Engineer: The binder covers a patch of loops, rich in aromatic side chains and dotted with arginines, on a DUF3750 domain-containing protein from Synechocystis.

The target sequence is: MAMEVQLRWAKIPFVGRWAVHYWYVIGDRHGQTLANVQRWEVWQRRELKPQSWGHLHRNLLAPQAGVGNGPSFLAQQWSGSLGDRLGEIILHSPHTYPHCYSYRYWPGPNSNTYAQWVLEQAAIDFDLGWRGVGRGYGKLIFPRFSHGHRQLER

The starting helical minibinder is: MKKYTEEEKEEALERFNASADRLQDFYHLVSRGSSDSEIRARFRSSSRSSDELLRSLERRFVSAFERFLEALR

This is the structural model for those sequences.
């Protein structure tokens, strides 16, 4: 399978604080077009679609739909073997992502917790940025783990 | 100086998260193309418009956030 995986984001319009929502778009790459396009994200309400697993949703909204009437943006995309791996991680996430059935805007787990989790499963070092509230929920071990004794031989 | 118990801090956090949830509900309905009247019905709002409802939700969010930050001091 020749999959392309896009990480997309949009601002959540709030007074007083900046926050963004991250989600994935996956599809089969055919030249300059994608076939079988799917949107994957975590959202604060459960079971919104027939293909929902708690807060995890397939095709909640159109692939590029932002928050409210706002725009969405492409943060990064992957294809080739890495795109295939990311796609498989996302497709299996209903059964592997640990927070399908819990959600909390602060401190998480939230949409950005899911986005970061997918990247970690693929060992991708991509910075979601400070506006990605929840990205570090339960998974901030990577920075501390790289400084810990567990990474070093005696 | 005023000190907050752990229970008071948790209540403030829960109120903040609840206000964020309602604001996010509003934006989701807008994102999927819900009409003004459908949005107001979903919120059981007597507001005259969804814009008025949104401003109310935003004010509640800001207020809950400020109270949460105060409880953390």

Analyst: Every structure and outcome here is computed, with no experimental confirmation. Each mutant is compared with the current lead, initially this starting design.

Engineer: Does changing leucine 13 to glutamate outperform the current lead?

Analyst: No, predicted binding is on par. Leu13, in the binder's first helix, rests against target Arg104 and Trp106. Glutamate keeps the tryptophan contact and forms a salt bridge with the arginine, apparently an even trade.

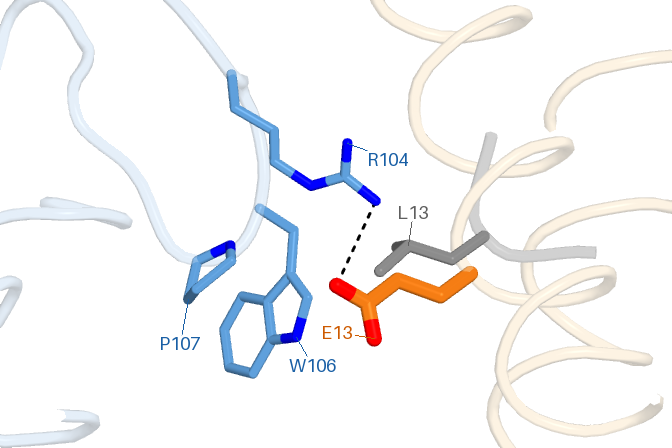
Leucine 13 to glutamate, with the old side chain gray, the new one orange, and target Arg104, Trp106 and Pro107 blue. Only one of the repeated predictions is pictured each time, with dashes for its possible hydrogen bonds; the text follows the consensus of the predictions, so the two can differ.

Engineer: How does glutamate 10 to threonine with leucine 13 to phenylalanine look?

Analyst: Poor; predicted binding deteriorates. Binder Glu10 has no lasting target contact, so bulk at position 13 may be the trouble, but the mutant cannot be placed reliably and neither edit is isolated.

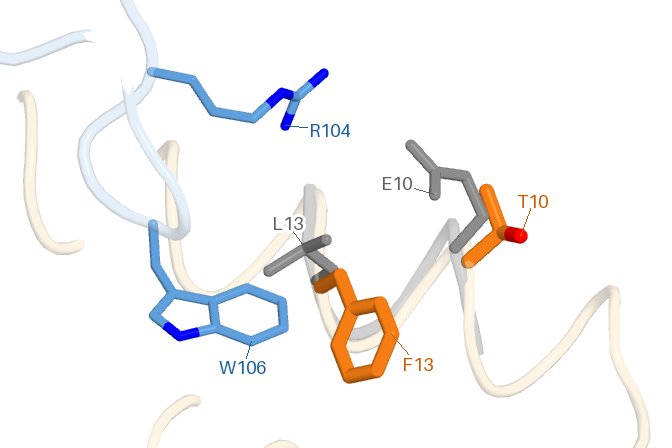
Leucine 13 to phenylalanine and glutamate 10 to threonine, with target Arg104 and Trp106.

Engineer: Should I prioritize glutamate 10 to aspartate with asparagine 17 to glutamine?

Analyst: No, expected binding falls. Position 10 stays out of contact. Binder Asn17 hydrogen-bonds to the backbone of target Tyr105 and Trp106, whereas glutamine keeps only the Tyr105 bond and leans on Arg104. Its extra length may spoil the fit.

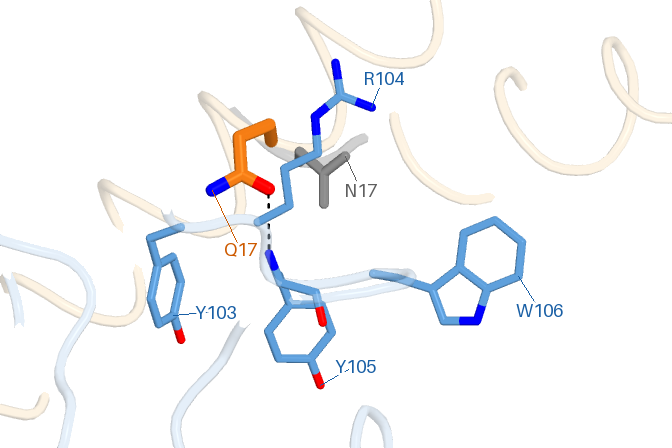
Asparagine 17 to glutamine, with target Arg104, Tyr105 and Trp106.

Engineer: Is leucine 13 to alanine with phenylalanine 16 to arginine an upgrade?

Analyst: No, a large predicted downgrade. Binder Phe16 lies against target Tyr105 and Trp106. The mutant has no dependable pose, but shrinking one hydrophobic side chain and charging another plausibly strips the cover from those rings.

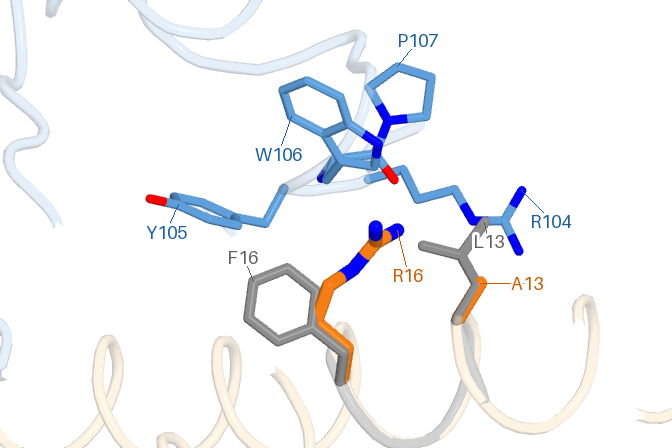
Phenylalanine 16 to arginine and leucine 13 to alanine, overlaid on the earlier pose, with target Arg104, Tyr105 and Trp106.

Engineer: Tell me whether leucine 13 to valine affects binding.

Analyst: It doesn't appear to in the prediction. Valine still touches target Trp106 but no longer reaches Arg104, while contacts elsewhere come and go. A smaller hydrophobic residue seems sufficient, and the starting design remains the current lead.

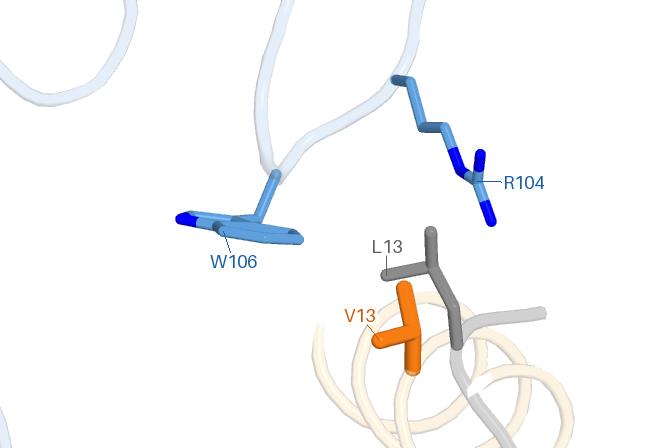
Leucine 13 to valine, with target Arg104 and Trp106.

Engineer: Does arginine 42 to asparagine outperform the current lead?

Analyst: Yes, it is predicted to, and it becomes the current lead. Neither residue at this second-helix position steadily touches the target, and binder His28 loses its contact with target Leu48. The contacts don't explain the gain.

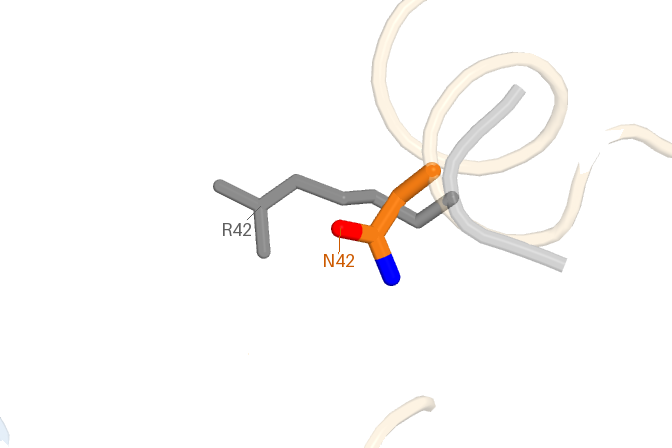
Arginine 42 to asparagine, with no target residue near enough to draw.

Engineer: How does phenylalanine 68 to methionine look?

Analyst: Unremarkable, with modelled binding unchanged. Phe68, in the binder's third helix, sits against target Trp106, which methionine only grazes. Close packing from this position seems dispensable.

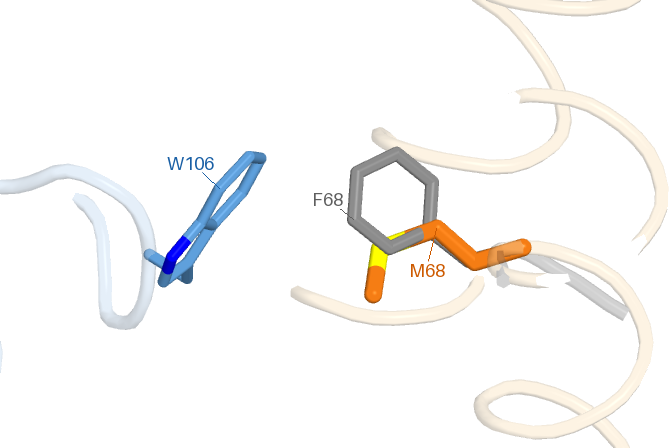
Phenylalanine 68 to methionine, with target Trp106.

Engineer: Should I prioritize glutamate 14 to aspartate with histidine 28 to leucine?

Analyst: Yes, predicted binding rises sharply, and both edits carry forward. Binder Asp14 forms a salt bridge with target Arg104, where glutamate has no steady partner. Binder His28 touches target Leu60 and Leu61; leucine keeps both and adds Trp43 and Arg45. A nonpolar side chain plausibly suits that largely greasy patch, though either edit could drive the gain.

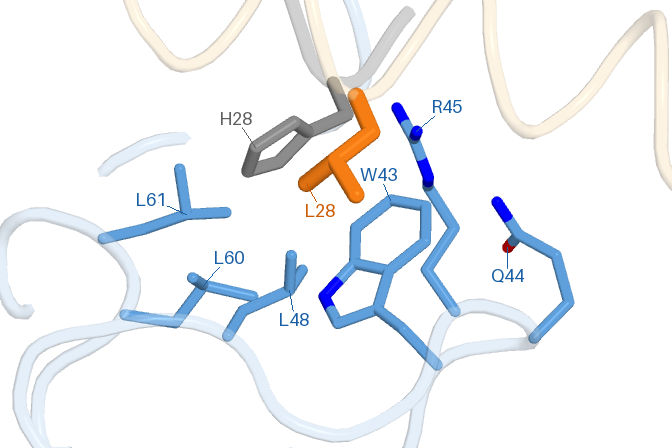
Histidine 28 to leucine, with target Trp43, Arg45, Leu60 and Leu61.

Engineer: Is phenylalanine 68 to tyrosine an upgrade?

Analyst: More of a sidegrade in predicted binding, so the current lead stands. Tyrosine only brushes target Trp106, where phenylalanine sits closely, and binder Leu13 loses its contact with that ring. Position 68 again looks tolerant.

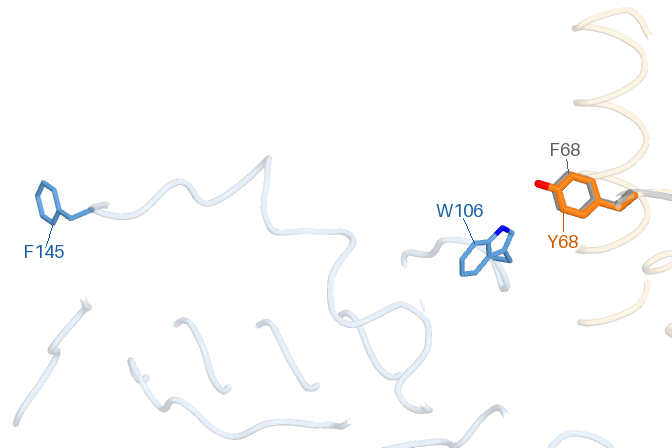
Phenylalanine 68 to tyrosine, with target Trp106 and Phe145.

Engineer: Tell me whether asparagine 17 to serine affects binding.

Analyst: It seems to: predicted binding weakens greatly. The hydrogen bond to the target backbone moves from Trp106 to Tyr105, and binder Tyr27 loses its bond to target Pro13. Serine may be too short to hold the same arrangement.

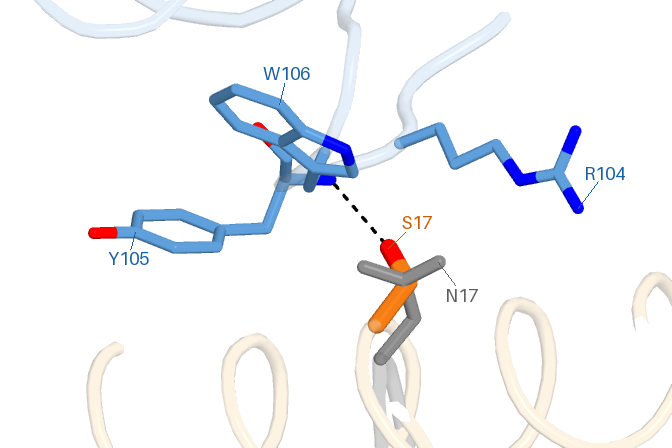
Asparagine 17 to serine, with target Arg104, Tyr105 and Trp106.

Engineer: Does asparagine 17 to glutamine, on its own, outperform the current lead?

Analyst: No, it is predicted to underperform badly. Glutamine rests against target Tyr105 and gives up the backbone bond to Trp106. Both shorter and longer replacements lose that bond, suggesting that asparagine's reach is what matters.

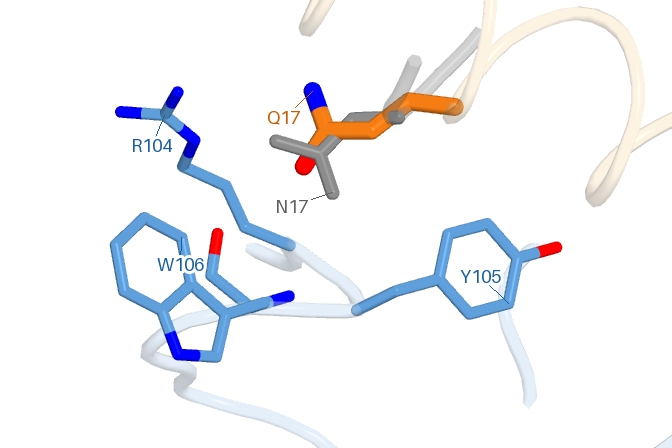
Asparagine 17 to glutamine, with target Arg104, Tyr105 and Trp106.

Engineer: How do glutamine 24 to phenylalanine, alanine 41 to glycine, glutamate 58 to glutamine and phenylalanine 68 to tyrosine look together?

Analyst: Promising: computed binding improves, and all four join the current lead. Binder position 24 keeps its contact with target Tyr105 and trades Gln44 for Ile12, a natural partner for a hydrophobic ring. Position 41 stays out of contact, while 58 and 68 still touch target Phe14 and Trp106, respectively. The new ring may help, but no edit can be credited alone.

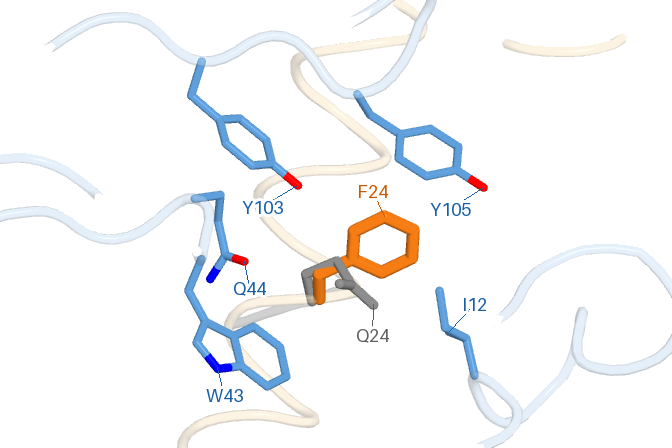
Glutamine 24 to phenylalanine, with target Ile12, Gln44 and Tyr105.

Engineer: Should I prioritize phenylalanine 24 to valine?

Analyst: No, expected binding falls. Valine meets target Trp43 and Gln44 instead of Ile12 and Tyr105, and binder Tyr27 loses its Ile12 contact and its bond to target Pro13. Spanning this site probably takes a larger side chain.

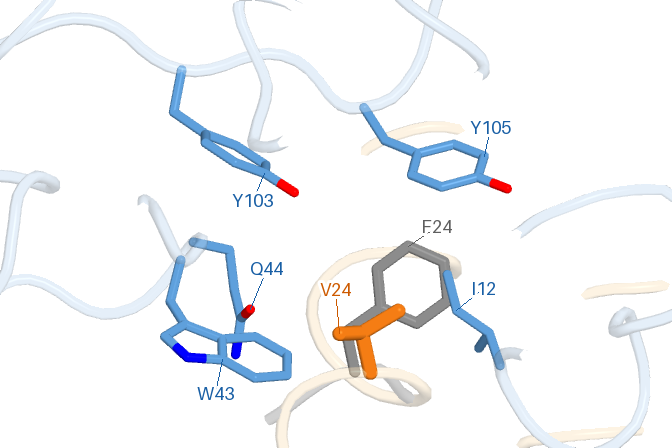
Phenylalanine 24 to valine, with target Ile12, Trp43, Gln44 and Tyr105.

Engineer: Is phenylalanine 24 to tryptophan with asparagine 42 to aspartate an upgrade?

Analyst: No, a predicted sidegrade, and neither is kept. Tryptophan retains target Ile12 and Tyr105 and adds Val15 and Gln44. Aspartate forms a salt bridge with target Arg45, which asparagine hardly reaches. The added contacts bring no evident benefit, though opposing effects could cancel.

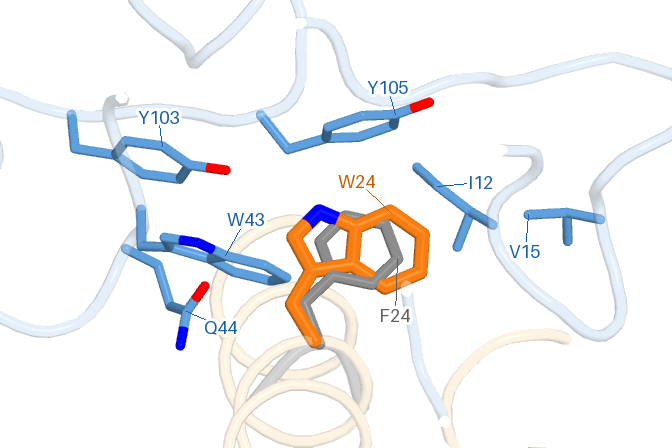
Phenylalanine 24 to tryptophan, with target Ile12, Val15, Gln44 and Tyr105.

Engineer: Tell me whether leucine 28 to glycine with asparagine 42 to arginine affects binding.

Analyst: It seems to: modelled binding weakens. Glycine gives up leucine's packing against target Trp43, Arg45, Leu60 and Leu61, leaving only a faint touch on Trp43. Binder Arg42 puts a positive charge near target Arg45. Either could hurt, and repulsion would also fit the earlier gain from removing that arginine.

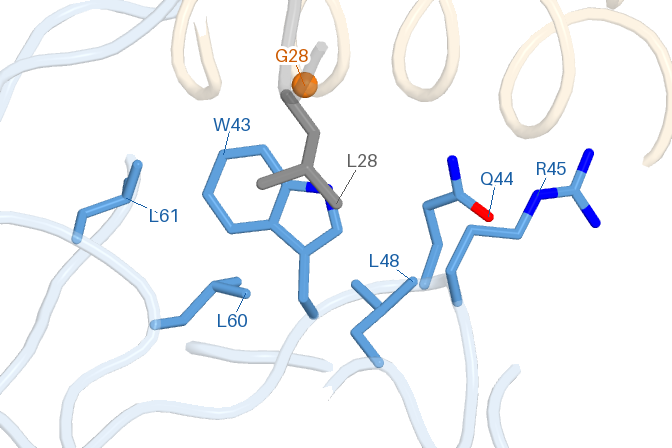
Leucine 28 to glycine, with target Trp43, Arg45, Leu60 and Leu61.

Engineer: Does valine 62 to isoleucine outperform the current lead?

Analyst: No, predicted performance is on par. Both side chains reach from the third helix to target Phe14, so the extra carbon seems to add little.

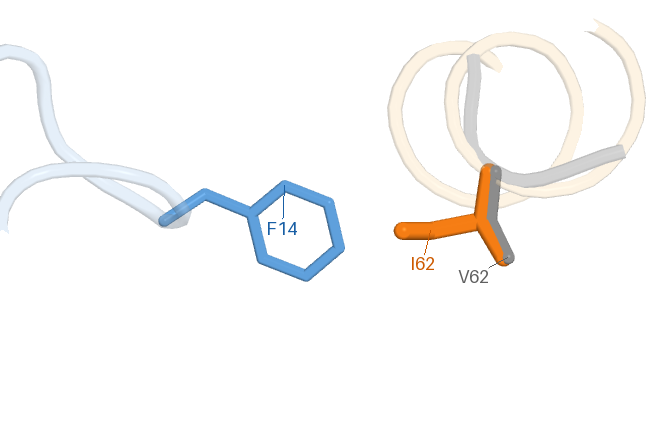
Valine 62 to isoleucine, with target Phe14.

Engineer: How does valine 30 to isoleucine look?

Analyst: Unremarkable, with computed binding unchanged. Either first-helix residue lies against target Gly68 and Asn69. Binder Leu13 regains contact with target Trp106, to no apparent advantage, so valine stays.

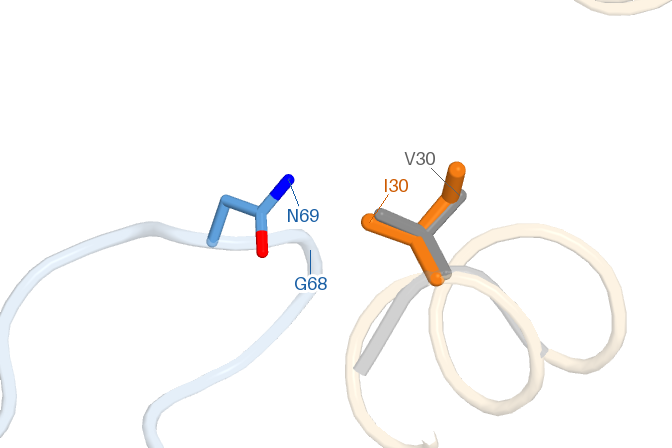
Valine 30 to isoleucine, with target Gly68 and Asn69.

Engineer: Which design is best overall?

Analyst: The current lead, predicted to bind far better than the start, with a confidently modelled interface. It carries glutamate 14 to aspartate, glutamine 24 to phenylalanine, histidine 28 to leucine, alanine 41 to glycine, arginine 42 to asparagine, glutamate 58 to glutamine and phenylalanine 68 to tyrosine.

Its sequence is: MKKYTEEEKEEALDRFNASADRLFDFYLLVSRGSSDSEIRGNFRSSSRSSDELLRSLQRRFVSAFERYLEALR

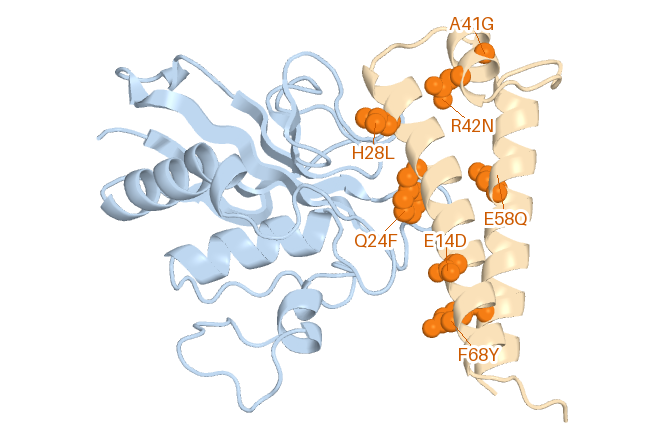
The final complex, with the target pale blue, the binder pale orange, and side chains that differ from the start as orange spheres.

Engineer: What does this target want from a binder?

Analyst: The predictions favor a first helix that combines hydrophobic packing with hydrogen bonds to the target's loop backbones. That means asparagine at 17 for the backbone of target Trp106, an aromatic ring at 24 between target Ile12 and Tyr105, and probably leucine at 28 and phenylalanine at 16, though the evidence for those two comes from paired edits.

Binder Asp25 pairs with target Arg45, and binder Tyr27 and Ser31 bond to the target backbone, but no edit tests them. The third helix covers target Phe14, Val15 and Trp106, and binder positions 13, 30, 62 and 68 accept some substitution.

The predictions argue against lengthening or shortening residue 17 and against a small side chain at 24. They also disfavor arginine at 42 and, less certainly, glycine at 28, a bulky ring at 13 and a positive charge at 16.